Antibody Fv variants against a Curtobacterium metalloprotease

The target was a metalloprotease from Curtobacterium, and the sequence used may represent a single domain of it. The site comprised a glycine-rich loop bearing a leucine, the neighbouring strands and loops, and one face of a helix.

Target sequence: MHIVVRRSGGLAGTSRGWRVDTESRDDPDAWYDLVGALPREEPVRRRRVVPDDFTWTVTVARTTVTIPGSQLDGPWAALVRRVRDEGDPD

Starting antibody Fv: VH: EVQLVQSGAEVKKPGESLKISCKGSGYTVTNNTIGWVRQMPGKGLEWMGLINIDNSHTEYSPSFQGQVTISADKSITTAYLQWSSLKASDTAMYYCARSPDIRGEYNISWGQGTLVTVSS VL: DIVMTQTPLSSPVTLGQPASISCRSSQSLVPDLGDNILSWLQQRPGQPPRLLIYEASNRASGVPDRFSGSGAGTDFTLKISRVEAEDVGVYYCMQELSNPGTFGGGTKVEIK

All structures and binding outcomes described here came from a model, and none was measured. Binder residues carry H: for the heavy chain or L: for the light chain, and target residues have no prefix. Numbering is sequential along each chain.

In the starting design, target L11 lay between the two variable domains, against H:W47, H:W110, L:M94, L:E96 and L:F103. CDR-H3 covered T14 and R16, while L:L33 rested on W56, L72, A77 and R81. Salt bridges joined L:D35 to R7 and R84, and L:E55 to R7 and R16. This Fv was the first working design, the best variant so far, on which each trial was built and against which it was compared.

Trial 1. H:E59→V/H:Y106→E decreased predicted affinity. H:E59 in CDR-H2 had only grazed P51, whereas H:Y106 in CDR-H3 had lain against T14 and R16. The variant could not be placed reliably, so its contacts were unknown. Loss of the aromatic packing may have outweighed any attraction between glutamate and R16, but the two mutations were not separated.

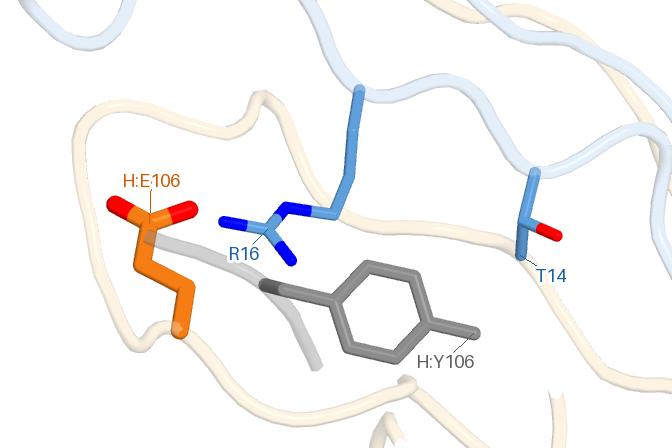
H:Y106→E near target T14 and R16, with the variant laid onto the earlier pose, the old side chain in gray, the new one in orange and target residues in blue. Only one of the repeated predictions is pictured each time, with dashes for its possible hydrogen bonds; only those that persist from model to model count as bonds in the text.

Trial 2. H:G35→L/H:E59→D ranked worse. H:G35 in CDR-H1 had been in marginal contact with L11 and A12, as had H:E59 with P51. No dependable pose emerged. A leucine in place of glycine could have crowded the target loop, although the shorter acid at H:59 might also have contributed.

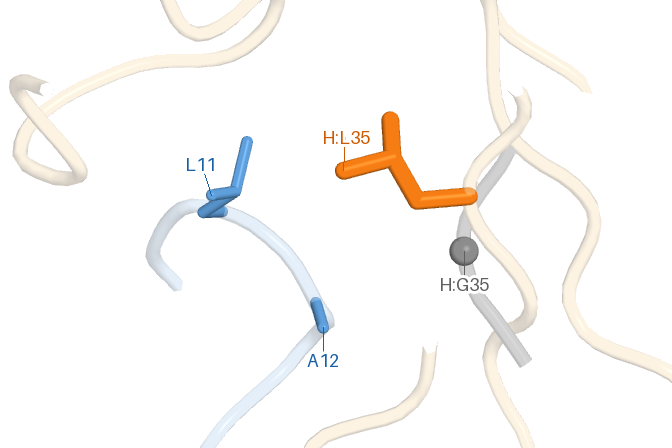
H:G35→L beside target L11 and A12.

Trial 3. H:L50→Y made the Fv less likely to bind, by the model. The CDR-H2 leucine had packed against A12, and the variant's binding geometry was uncertain. This single mutation showed a predicted preference for leucine over tyrosine, perhaps because the larger, partly polar ring fitted poorly beside the loop.

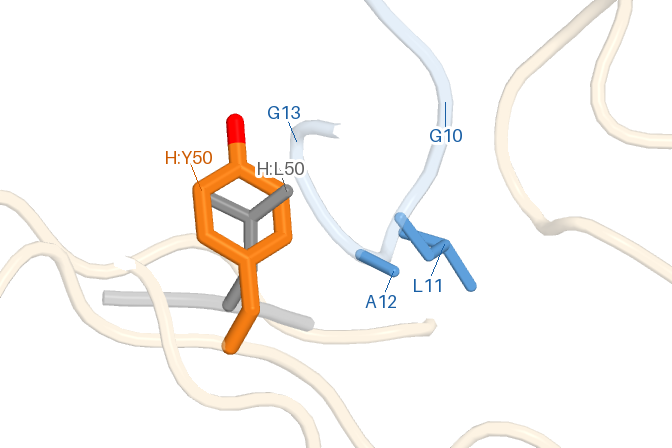
H:L50→Y with target G10, L11, A12 and G13.

Trial 4. H:I108→M/L:E96→T had a negative predicted effect. H:I108 in CDR-H3 had just reached L11, while L:E96 in CDR-L3 had packed against G10 and L11 and hydrogen-bonded to the L11 backbone. Threonine may have been too short to keep that bond, but the model gave no trustworthy pose, and a cost from the methionine could not be excluded. The starting Fv remained the working design.

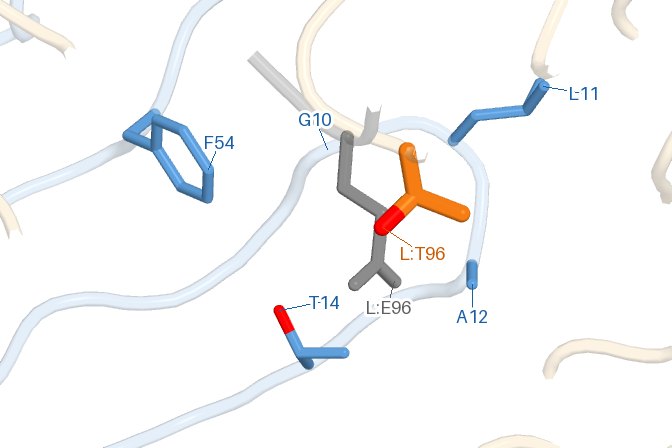
L:E96→T with target G10, L11, A12, T14 and F54.

Trial 5. L:D32→K increased predicted affinity. The CDR-L1 aspartate had only brushed G69 and R81. The lysine lay against V50 and L72, hydrogen-bonded to the L72 backbone, and used its own backbone to bond to D52. In CDR-L3, L:L97 gained packing on D52, and both L:L97 and L:N99 formed backbone hydrogen bonds with D53. A long, positive side chain plausibly suited this partly acidic region better than a short acid, despite the nearby positive R48 and the loss of L:E55 packing on R16. The mutation was carried forward.

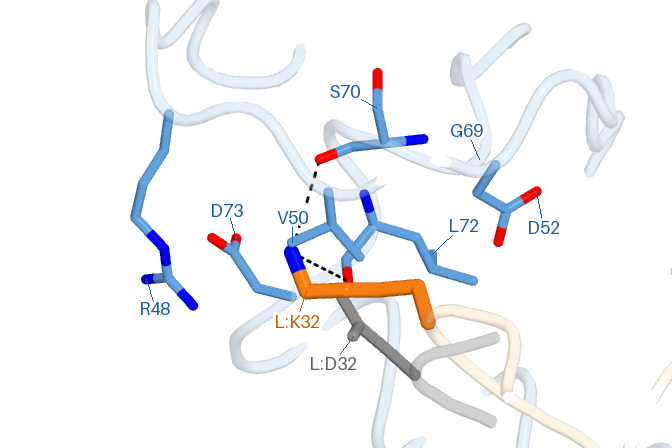
L:D32→K among target R48, V50, D52, G69, S70, L72 and D73.

Trial 6. H:N31→H/L:G101→V ranked better. In CDR-H1, the asparagine's hydrogen bond to the G13 backbone disappeared, and the histidine made no persistent contact. In CDR-L3, valine packed against G10 and L11, where glycine had made no lasting contact. H:Y106 lost its packing on R16, and L:K32 released L72. The added nonpolar surface beside L11 was the likeliest source of the gain, though it was not tested alone. Both mutations were kept.

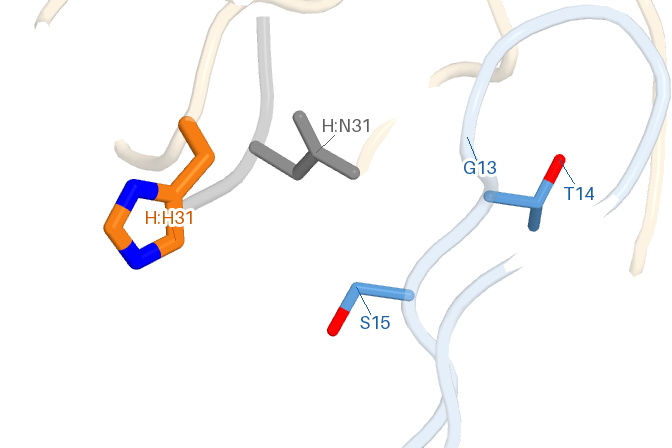
H:N31→H near target G13, T14 and S15.

Trial 7. H:A97→W/L:P31→N decreased predicted affinity sharply. H:A97, at the base of CDR-H3, had lightly touched L11 and A12, and L:P31 in CDR-L1 had lightly touched D52. The model did not settle on a pose for the variant. The bulky indole may have taken up space needed by the L11 loop, and removing the proline may also have loosened CDR-L1.

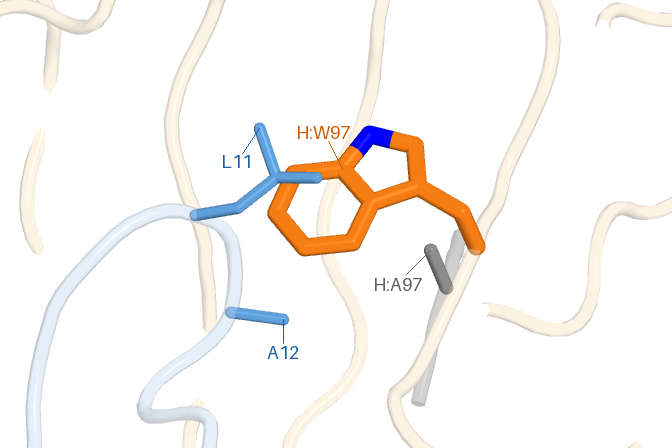
H:A97→W beside target L11 and A12.

Trial 8. H:T33→S/L:I37→F ranked worse. Without the threonine methyl group, CDR-H1 packing on A12 and G13 faded to a slight touch. In CDR-L1, phenylalanine kept the isoleucine's contact with F54 and also reached R7. Elsewhere, H:L50 gained contact with A12 and H:I108 with L11, while H:V37 and L:F103 lost L11 and L:L97 lost F54. This repacking may have cost more than the ring added, and the working design was unchanged.

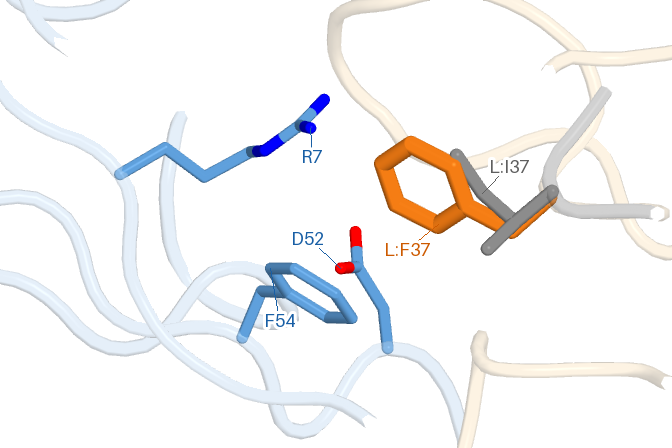
L:I37→F with target R7, D52 and F54.

Trial 9. L:P31→D/L:I37→F had a positive predicted effect. Phenylalanine again added R7 to the F54 contact. The aspartate replaced the proline's faint contact with D52 by a close approach of like charges, which is normally unfavorable. However, L:K32 gained a salt bridge with D73 while losing its backbone bond to D52, and both the L:D35 bridge to R84 and H:Y106 packing on R16 reappeared. The benefit may therefore have come from an adjustment of CDR-L1 as a whole. Both mutations entered the working design.

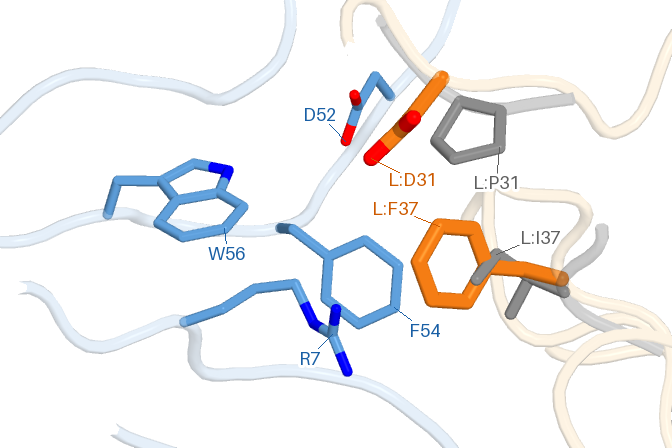
L:P31→D/L:I37→F with target R7, D52, F54 and W56.

Trial 10. H:G35→W/H:R98→L made binding far less likely, by the model. Unlike the glycine, tryptophan packed against L11 and A12 and hydrogen-bonded to the L11 backbone. In CDR-H3, leucine lost the arginine's marginal contact with A12. The pose shifted, breaking the H:W47 bond to the L11 backbone, removing the packing of H:V37 on L11 and H:T33 on G13, and bringing H:E59 near the similarly charged D52. The new contacts thus appeared to displace established ones. As in trial 2, bulk at H:35 was a plausible cause, but it was not isolated.

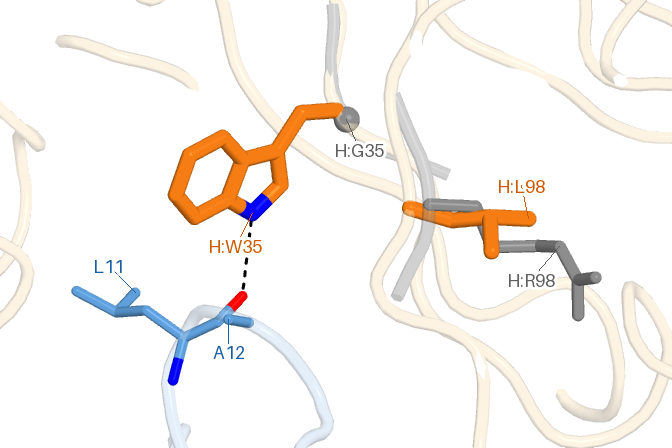
H:G35→W/H:R98→L near target L11 and A12, with the old binder laid onto the new pose.

Trial 11. H:H31→Q/H:T33→S increased predicted affinity. By this stage, the histidine was hydrogen-bonding to R6 and packing against S15. Glutamine kept that packing and bonded to the S15 backbone instead. Serine retained the threonine's contact with G13 but not with A12. New hydrogen bonds also linked H:S99 to T14 and the L:K32 backbone to R81. The flexible amide may have matched the target strand better. Since the same serine had accompanied a decrease in trial 8, its own contribution remained unclear. Both mutations were retained.

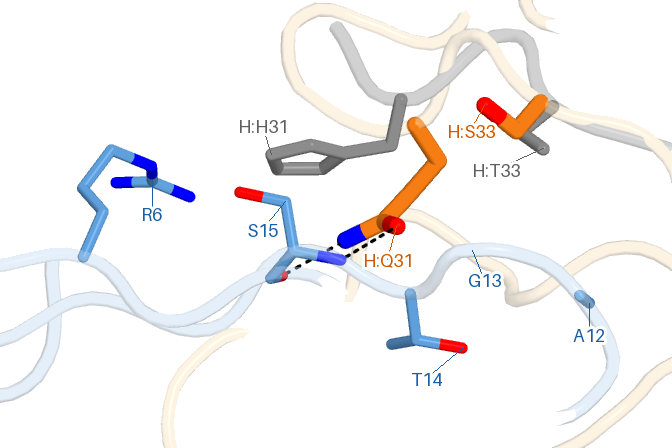
H:H31→Q/H:T33→S with target R6, A12, G13, T14 and S15.

Trial 12. L:F37→M/L:L97→V ranked far worse. Methionine still reached R7 but lost the phenylalanine's contact with F54. L:L97 had packed against P51, D52 and F54 and shared a backbone hydrogen bond with D53, whereas the shorter valine merely grazed F54. The L:K32 salt bridge with D73 and the H:S99 bond to T14 also disappeared. Both mutations reduced coverage of F54, suggesting that this aromatic patch mattered more than the contacts gained with L11, V80 and D52.

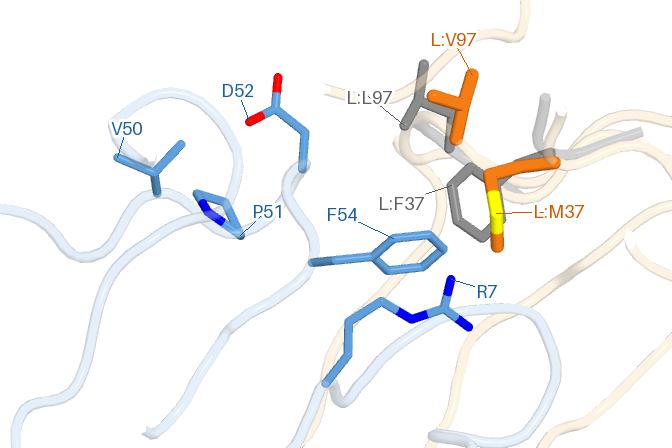
L:F37→M/L:L97→V with target R7, V50, P51, D52 and F54.

Trial 13. H:R98→F/L:V101→M had a strongly negative predicted effect. The direct contacts did not explain it, since phenylalanine still only brushed A12 and methionine still lay against G10 and L11. Farther away, H:Q31 lost its hold on S15, while the light chain gained contacts with D52, F54 and R84. Either mutation might have altered how the two domains sat around the target loop.

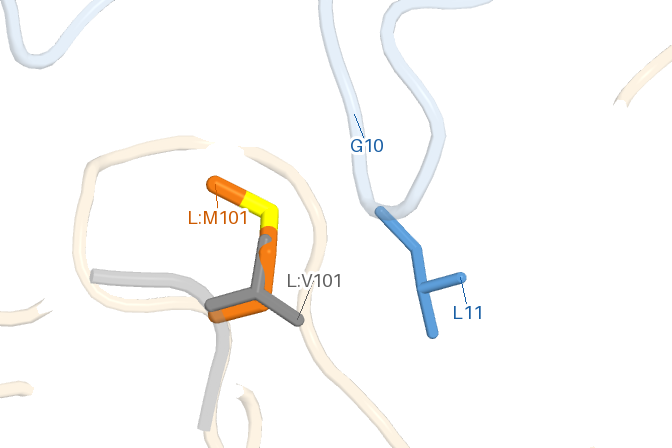
L:V101→M beside target G10 and L11.

Trial 14. L:N99→Y left predicted affinity about the same. The CDR-L3 asparagine had packed against D53 and bonded to it through its own backbone. Tyrosine instead packed against G10 and hydrogen-bonded to that residue's backbone. The exchange appeared roughly even, and the working design kept asparagine.

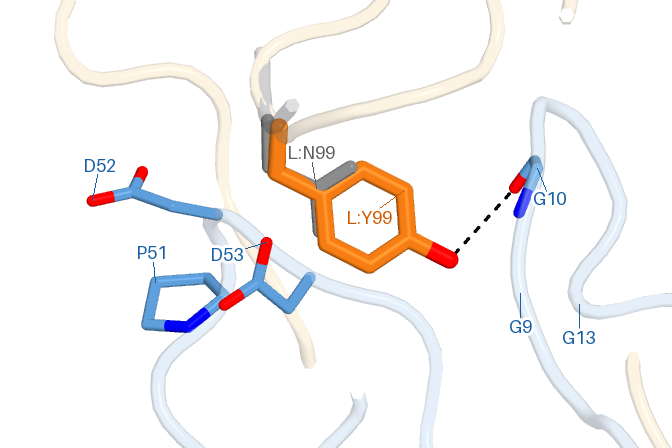
L:N99→Y with target G9, G10, G13, P51, D52 and D53.

Trial 15. L:D31→N ranked about level with the working design. The neutral amide removed the like-charge pairing with D52 and made only faint contact with D52 and W56. Meanwhile, L:K32 and L:L33 lost their contacts with R81, and L:L97 lost P51. These losses may have offset any relief of repulsion, and the mutation was not adopted.

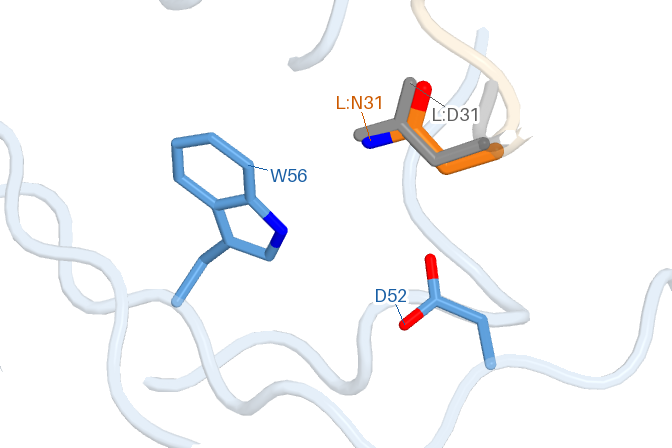
L:D31→N near target D52 and W56.

The best design overall was the variant from trial 11, which differed from the start by H:N31→Q/H:T33→S/L:P31→D/L:D32→K/L:I37→F/L:G101→V. It ranked far better than the starting Fv, and its interface was predicted with confidence.

Final sequence: VH: EVQLVQSGAEVKKPGESLKISCKGSGYTVTQNSIGWVRQMPGKGLEWMGLINIDNSHTEYSPSFQGQVTISADKSITTAYLQWSSLKASDTAMYYCARSPDIRGEYNISWGQGTLVTVSS VL: DIVMTQTPLSSPVTLGQPASISCRSSQSLVDKLGDNFLSWLQQRPGQPPRLLIYEASNRASGVPDRFSGSGAGTDFTLKISRVEAEDVGVYYCMQELSNPVTFGGGTKVEIK

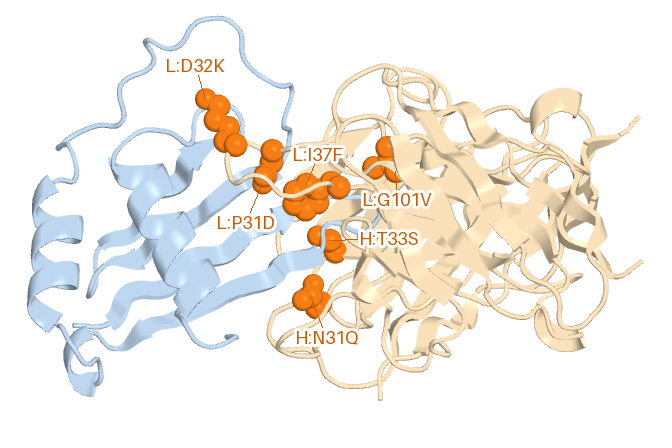
The whole final complex, with the target in pale blue, the binder in pale orange and side chains that differ from the start as orange spheres.

The predictions favored a binder that enclosed target L11 in a close-fitting hydrophobic pocket, formed by H:V37, H:W47, H:W110, L:M94, L:V101 and L:F103, with H:W47 and L:E96 hydrogen-bonding to the L11 backbone. They also favored covering F54 with an aromatic ring at L:37 and a leucine at L:97, and a nonpolar L:L33 remained against W56 and L72. Lysine was preferred to aspartate at L:32, near D73, while the acids L:D35 and L:E55 paired with the target's arginines. Along T14, S15 and R16, the best design used polar side chains at H:31 and H:99 and a tyrosine at H:106. Tyrosine at L:99 and asparagine at L:31 were tolerated without predicted gain.

The predictions disfavored large replacements around the L11 loop at H:35, H:50 and H:97, shorter side chains at L:96 and L:97, and loss of H:R98 or H:Y106. Of these, only H:L50→Y was tested alone, so the other cautions were inferred from paired mutations. Overall, the model favored added packing that left the L11 loop seated and F54 covered.